Substitutions in a minibinder against a Comamonas four helix bundle protein

The target is a four helix bundle protein from Comamonas, possibly a single domain of it: MALTTDLDIYKQASGLLSLAIDVQAQIPRAFRASMGCRIADECVELLVLIGRANAARTGPARAAHIDALLERLEVARFLLRAAHDHKQRLISTSLWTRSIAISDSISKQAHGWLKSARQRP

The starting minibinder is: MSLPEYVEEIFEKAIELYKRLGKNKKPKKLLRKFVDLFVAQNLKSDDPKIREIAKKYKKEMDAQ

Predicted structure:
């Protein structure tokens, strides 16, 4: 199970969390509890769900964790977009664009992983 | 990069991010959960190098 290609999604999700910490540094103090911490929470949850999917003993259990991963990824995407589109532009277009590239990579890998997981008992 | 090196890189990055989260209690608790799960999985590895890496990072995380 622990092939290097199987571990790339960890690397991408870690990169998104690293970006979420950079977002914390950019976000004005007034929005850090409501927006900054929420973004960081969601990005760490991605890592937890990847770990659970990797540790799962059955295809259905693994698929359930990957489905949850994809759902939380959409929440993270929404929050990052909201921070960028906010009237006060809470994060730069550069950070937001980088977040899109990373989240797209996670999404593609998760969908492939989901398909594989659904093919197993 | 070899599989043991890749596993070690993931651990190193997780600990770096744990420190960078500073006083953000909830995401640090969640990241600790991730590290604990990754340790548990890699302690069961067929590769003794990966098992030793998991032991090393368990100790490092416990020191946090």

All structures here are computer models, and every effect on binding is predicted from them rather than measured.

Computed against the starting design, p.Tyr6Glu + p.Lys13Glu is strongly positive for binding. In the binder's first helix, Tyr6 lies against the target's Thr4 and Leu7; glutamate keeps the Leu7 contact and adds a salt bridge to target Lys11. Position 13 only grazes the target with either residue. The new charge pair is a plausible source of the gain, though the substitutions are not tested apart. Both are carried forward, and this variant becomes the reference, the best design so far.

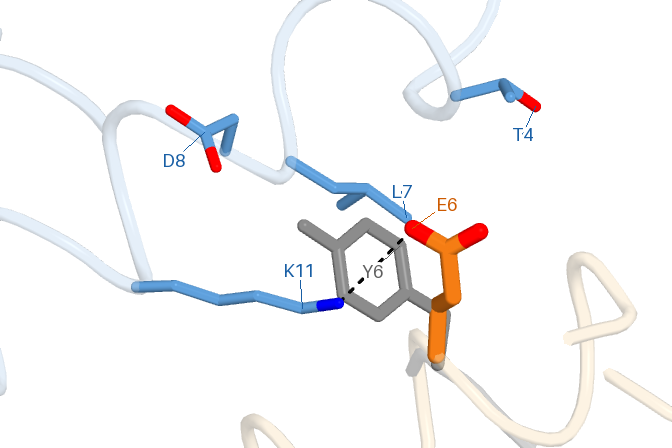
Position 6 in p.Tyr6Glu near target Thr4, Leu7, Asp8 and Lys11, with the old side chain gray, the new one orange and target residues blue. Only one of the repeated predictions is pictured each time, with dashes for its possible hydrogen bonds; only those that persist from model to model count as bonds in the text.

Predicted affinity after p.Leu30Trp turns out much lower. Leu30, in the binder's second helix, rests on target Val44, and with tryptophan the model cannot place the binder reliably. The rigid indole may be too bulky here.

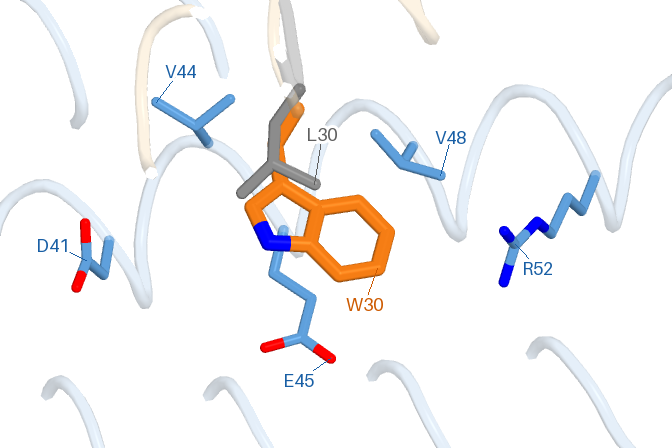
The p.Leu30Trp substitution with target Asp41, Val44, Glu45, Val48 and Arg52.

As for p.Arg20His + p.Phe38Met, it is predicted to bind far worse, with no dependable binding mode. Binder Arg20 normally hydrogen-bonds to target Ser18, lies along Ile21 and forms a salt bridge with Asp22, while binder Phe38 covers target Leu7 and Tyr10. Histidine is shorter and mostly uncharged, and methionine has no ring, so either could be responsible.

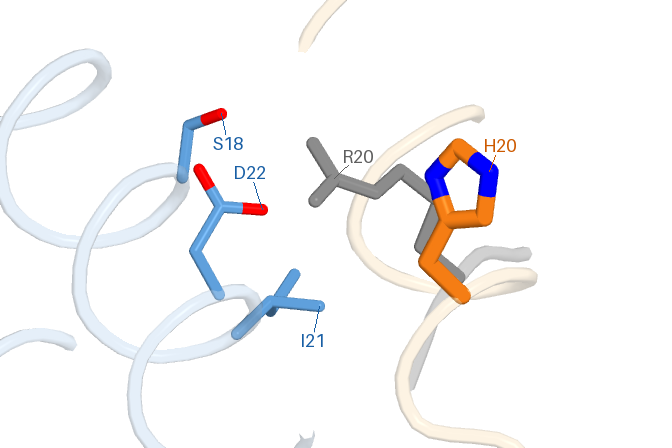
The p.Arg20His substitution with target Ser18, Ile21 and Asp22.

Carrying p.Val7Thr, the binder is expected to bind much worse than the reference. Either side chain, in the first helix, just brushes target Leu7, and a few contacts even appear elsewhere. The contacts do not explain the loss.

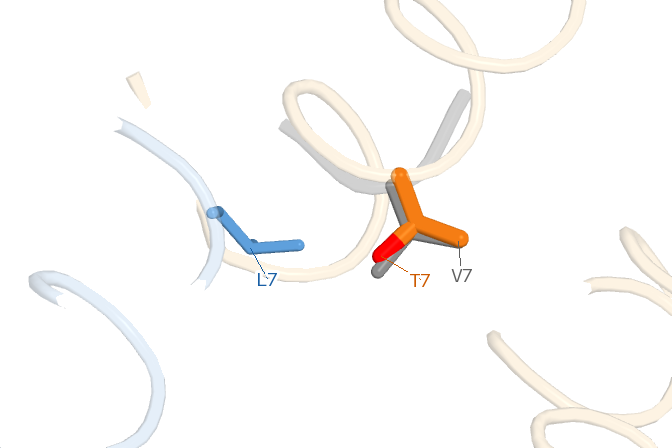
The p.Val7Thr substitution beside target Leu7.

Against the reference, p.Lys26Asp computes as strongly negative for binding. Lys26, early in the binder's second helix, forms a salt bridge with target Asp41. Aspartate would set like charges together, which probably explains why no convincing complex emerges.

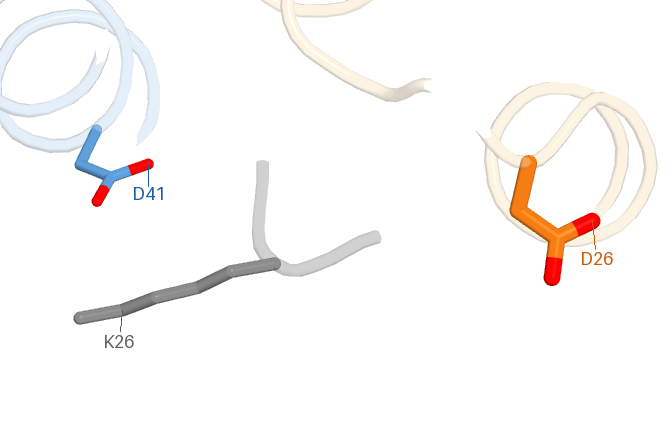
The p.Lys26Asp substitution, overlaid on the reference pose, with target Asp41.

Following p.Leu30Lys, predicted affinity comes out higher. The lysine's aliphatic stem keeps leucine's contact with target Val44, while its amino group forms salt bridges with target Asp41 and Glu45. A slender, positive side chain seems well suited to a hydrophobic spot bordered by acids. Binder Leu37 also picks up target Arg52, and binder Gln41 hydrogen-bonds to the backbone of target Gly51. Lys30 joins the reference.

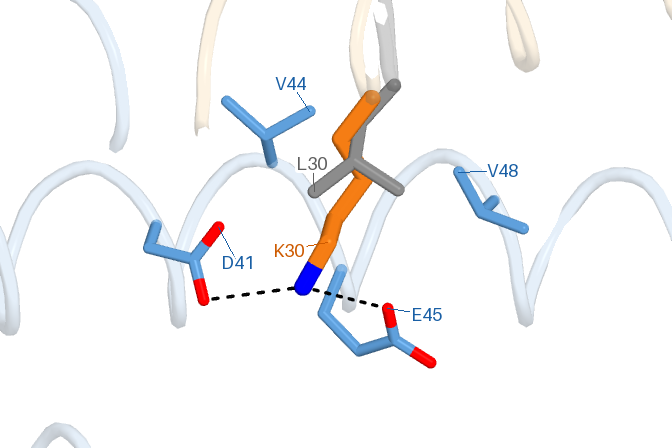
The p.Leu30Lys substitution with target Asp41, Val44, Glu45 and Val48.

With p.Arg20Ser + p.Phe34His, the prediction is far worse binding, and the binder's placement is uncertain. Serine is too short to reproduce arginine's contacts with target Ser18, Ile21 and Asp22. Histidine puts a polar ring where Phe34, in the second helix, meets target Tyr10 and Leu47. Both changes could be costly.

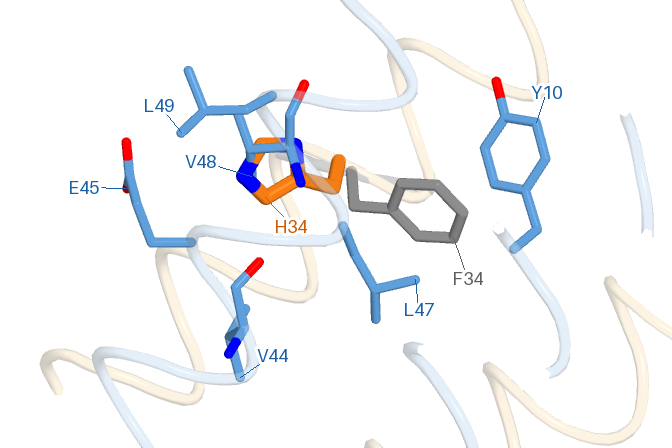
The p.Phe34His substitution, overlaid on the reference pose, with target residues including Tyr10, Leu47 and Val48.

Carrying p.Leu31Phe, the binder is predicted to bind about as well as the reference. Leu31, in the second helix, touches target Leu17 and Val44; phenylalanine keeps these and reaches Leu47 too. There appears to be room for a larger hydrophobe but no reward for it, and leucine stays.

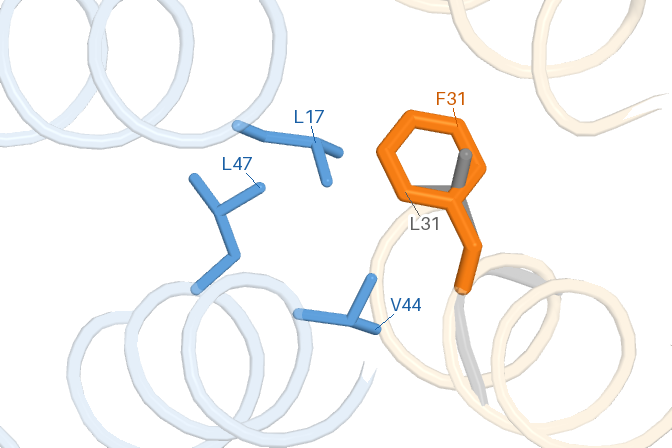
The p.Leu31Phe substitution with target Leu17, Val44 and Leu47.

The computed effect of p.Leu17Glu + p.Arg20Leu is strongly negative for binding, and the model finds no trustworthy arrangement. The binder's Leu17 ordinarily sits against the target's Ser14, Leu17 and Ser18, where a carboxylate would probably be partly buried without a countercharge. Leucine at 20, meanwhile, can supply neither arginine's hydrogen bonds nor its salt bridge.

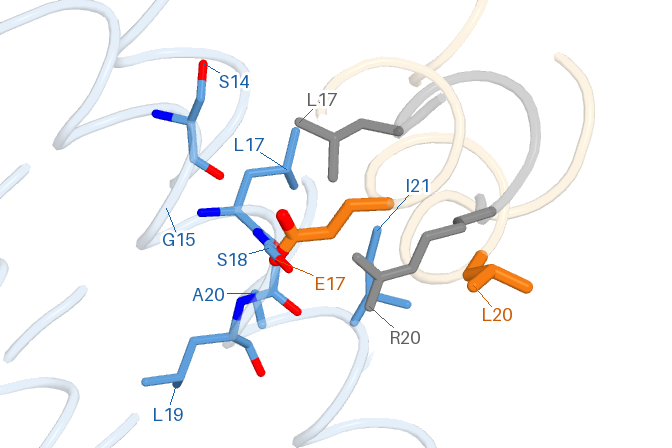
The p.Leu17Glu + p.Arg20Leu substitutions, overlaid on the reference pose, with target residues including Ser14, Leu17, Ser18 and Ile21.

Affinity following p.Arg20Tyr + p.Leu37Tyr is predicted to be much lower. Binder Tyr20 contacts target Ile21, Gln24 and Ala25, giving up Ser18 and Asp22. Binder Tyr37 keeps leucine's contact with target Gly51, trades Arg52 for Ile9, and hydrogen-bonds to Asn54. The whole binder shifts, and its Glu6 and Glu9 lose their salt bridges to target Lys11. The new contacts apparently do not make up for the old.

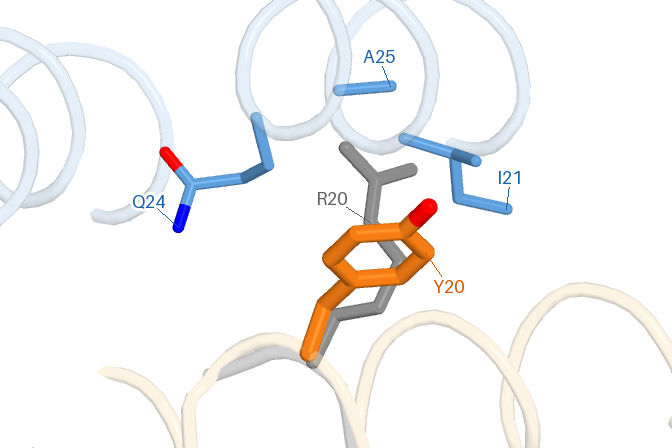
The p.Arg20Tyr substitution, with the reference binder overlaid on the variant's pose, near target Ile21, Gln24 and Ala25.

Take p.Lys30Leu + p.Phe34Met: it is expected to bind the target far worse. Leucine at 30 still touches target Val44 but forfeits the salt bridges to Asp41 and Glu45. Met34 retains target Tyr10 and Leu47 and adds Val48, while binder Leu31 loses Val44. Undoing the lysine likely accounts for some of the drop, and a flexible chain may be a poor replacement for the ring.

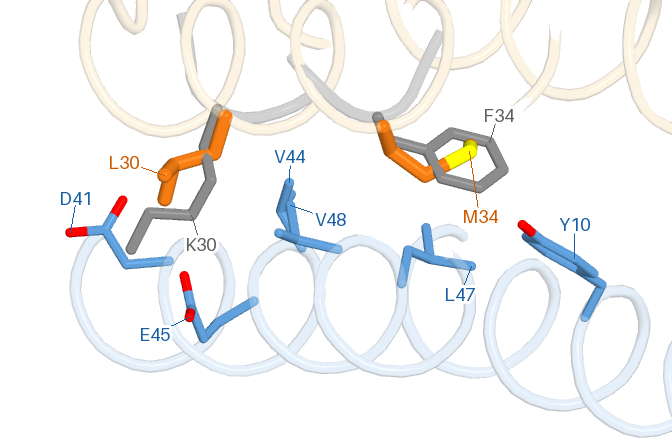
The p.Lys30Leu + p.Phe34Met substitutions with target Tyr10, Asp41, Val44, Glu45, Leu47 and Val48.

Bearing p.Asn42Asp, the binder is modelled as binding much worse than the reference. Neither residue, late in the second helix, makes a lasting target contact. Yet binder Glu6 loses its salt bridge to target Lys11, and binder Leu31 and Lys33 lose target Leu17 and Val48, respectively. The effect looks indirect, and its cause is unclear.

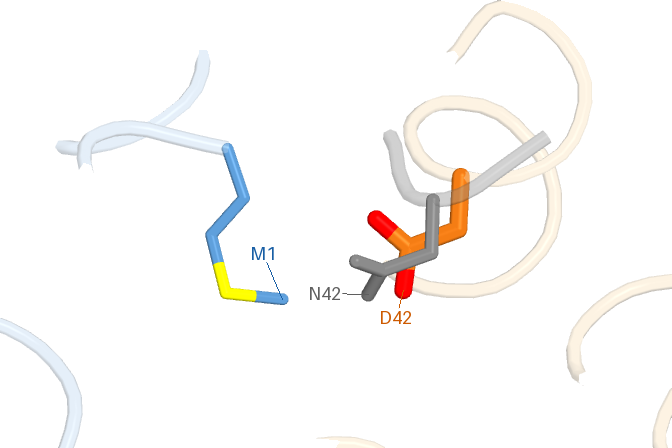
The p.Asn42Asp substitution with target Met1.

Computed against the reference, p.Lys26Tyr is negative for binding. Tyrosine only skims target Asp41, where lysine made a salt bridge, and binder Gln41 loses its hydrogen bond to target Gly51. The penalty is milder than with aspartate, consistent with lost attraction costing less than outright repulsion.

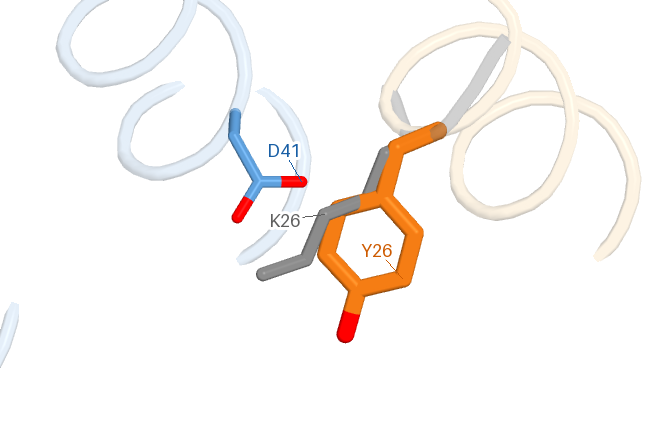
The p.Lys26Tyr substitution beside target Asp41.

Predicted affinity with p.Glu6Asp + p.Lys30Glu turns out far lower, and no reliable complex forms in the model. Aspartate shortens the side chain that reaches target Lys11, and glutamate reverses the charge facing target Asp41 and Glu45. Repulsion at position 30 is the likelier problem.

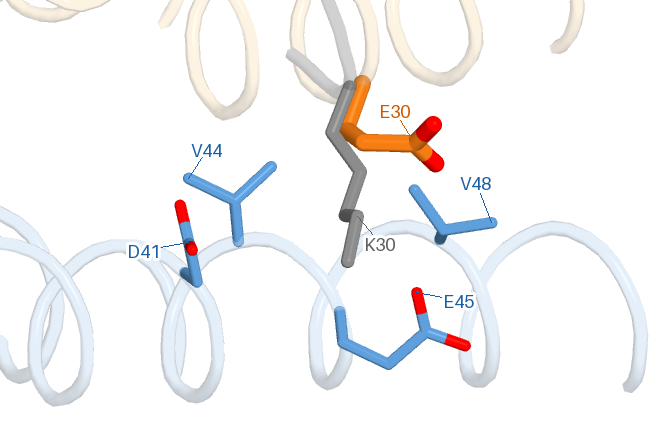
The p.Lys30Glu substitution with target Asp41, Val44, Glu45 and Val48.

As for p.Glu6Asp + p.Asn24Leu, it is predicted to bind about the same. Binder Asp6 touches target Leu7 but no longer bridges to Lys11. In the loop after the binder's first helix, Leu24 exchanges asparagine's hydrogen bond to target Gln24 for nonpolar contact with Gln24 and Cys37. Either both changes are mild or they offset each other; neither is kept. That Asp6 is tolerated here points further to Glu30 as the trouble in the previous variant.

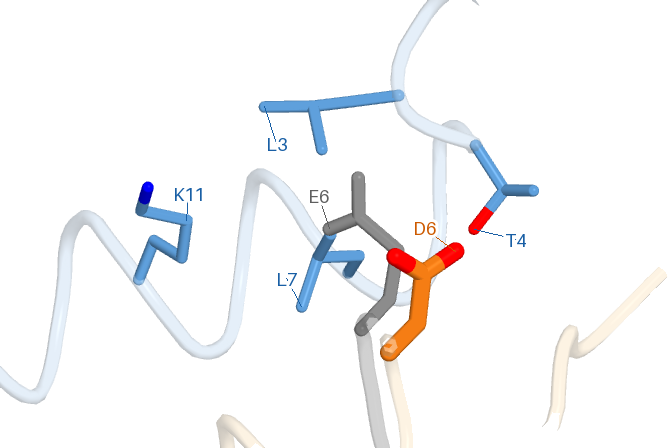
The p.Glu6Asp substitution with target Leu3, Thr4, Leu7 and Lys11.

Carrying p.Phe34Val + p.Asn42Ala, the binder is expected to bind much worse than the reference. Binder Val34 touches target Leu47 and Val48 but falls short of Tyr10, while binder Ala42 merely brushes target Leu3. Binder Lys33 also loses target Val48. Removing the ring is an appealing explanation, but position 42 has already proved sensitive by itself.

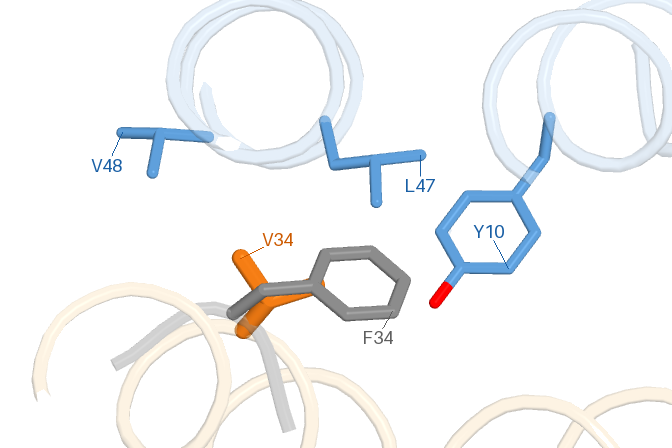
The p.Phe34Val substitution with target Tyr10, Leu47 and Val48.

Relative to the reference, p.Leu17His + p.Leu31Phe computes as strongly negative for binding, leaving the binder's position unresolved. Since Phe31 alone is neutral, suspicion falls on histidine, a polar ring replacing the leucine that fits against target Ser14, Leu17 and Ser18. Both binder positions contact target Leu17, so the two rings might also crowd each other.

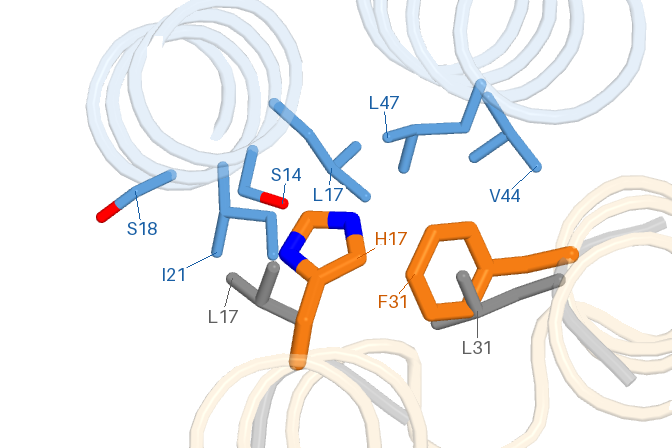
The p.Leu17His + p.Leu31Phe substitutions, overlaid on the reference pose, with target Ser14, Leu17, Ser18, Ile21, Val44 and Leu47.

After p.Lys30Leu + p.Pro48Glu, predicted affinity is lower. Leu30 again keeps target Val44 without the salt bridges, and position 48, in the binder's third helix, has no persistent target contact either way. The missing lysine is the simplest explanation. The drop is smaller than when Leu30 came with Met34, hinting that methionine carried its own cost.

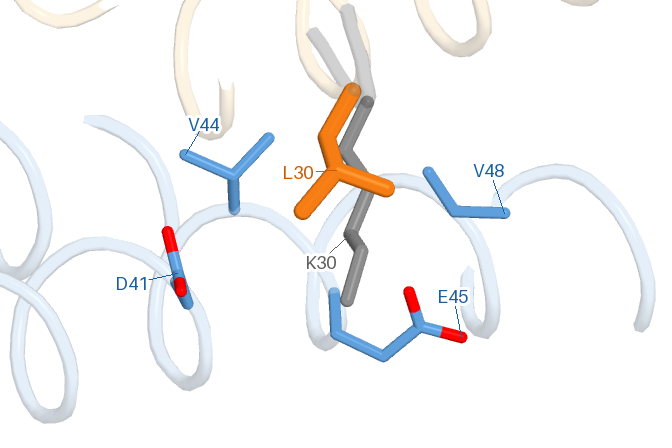
The p.Lys30Leu substitution with target Asp41, Val44, Glu45 and Val48.

With p.Pro27Gln + p.Gln41Glu, the prediction is that it binds the target better. Binder Pro27 rests against target Cys37, Ala40 and Asp41; glutamine instead hydrogen-bonds to Asp41 and the Cys37 backbone. Binder Glu41 stays against target Ala55 but loses the hydrogen bond to Gly51. Binder Lys26 loses its close contact with target Asp41, and Lys30 its salt bridge there, though it keeps Glu45. Glutamine's hydrogen bonds may more than compensate, but neither substitution is isolated. Both are kept.

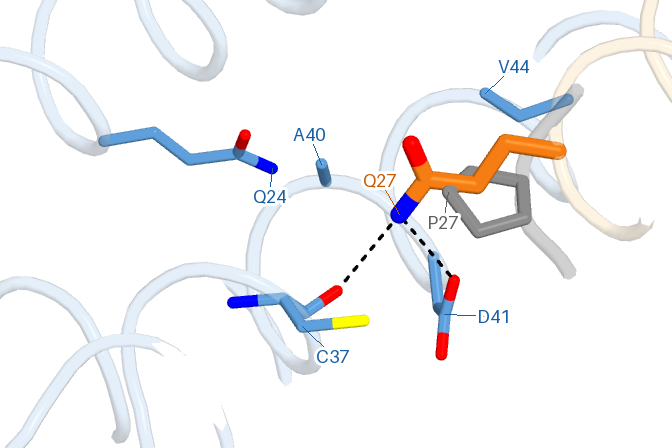
The p.Pro27Gln substitution with target Gln24, Cys37, Ala40, Asp41 and Val44.

The best design overall carries p.Tyr6Glu + p.Lys13Glu + p.Pro27Gln + p.Leu30Lys + p.Gln41Glu. It has a confidently modelled interface and is predicted to bind far better than the start. Its sequence is: MSLPEEVEEIFEEAIELYKRLGKNKKQKKKLRKFVDLFVAENLKSDDPKIREIAKKYKKEMDAQ

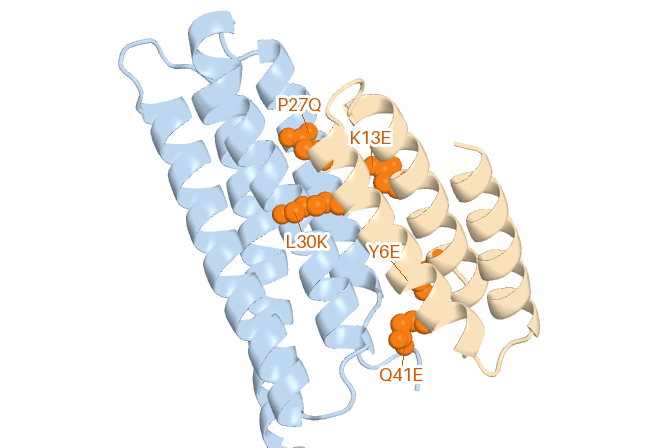
The final complex, with the target pale blue, the binder pale orange and side chains that differ from the start as orange spheres.

For this target, the predictions favor two binder helices with a hydrophobic middle and matched polar edges. Binder Leu3, Ile10, Phe34 and Phe38 cover the patch around target Leu7, Tyr10 and Leu47; binder Leu17 and Leu21 continue along target Leu17 and Ile21; and binder Leu37 meets target Gly51 and Arg52. At the edges, the models favor acids at binder 6 and 9 near target Lys11, arginine at 20 for target Ser18 and Asp22, and a hydrogen-bonding glutamine at 27 for target Cys37 and Asp41. The clearest single gain is lysine at binder 30, spanning target Val44 and Glu45.

The predictions argue against acids at binder 26 or 30, which face the target's acidic patch, against tyrosine at 26 and tryptophan at 30, and against polar residues at 17. Arg20 and Phe34 are best retained, since every variant replacing either is predicted to bind far worse, though each also carries a second substitution. Extra bulk at 31 brings no predicted benefit, and even conservative changes at binder Val7 and Asn42, which hardly meet the target, are best avoided.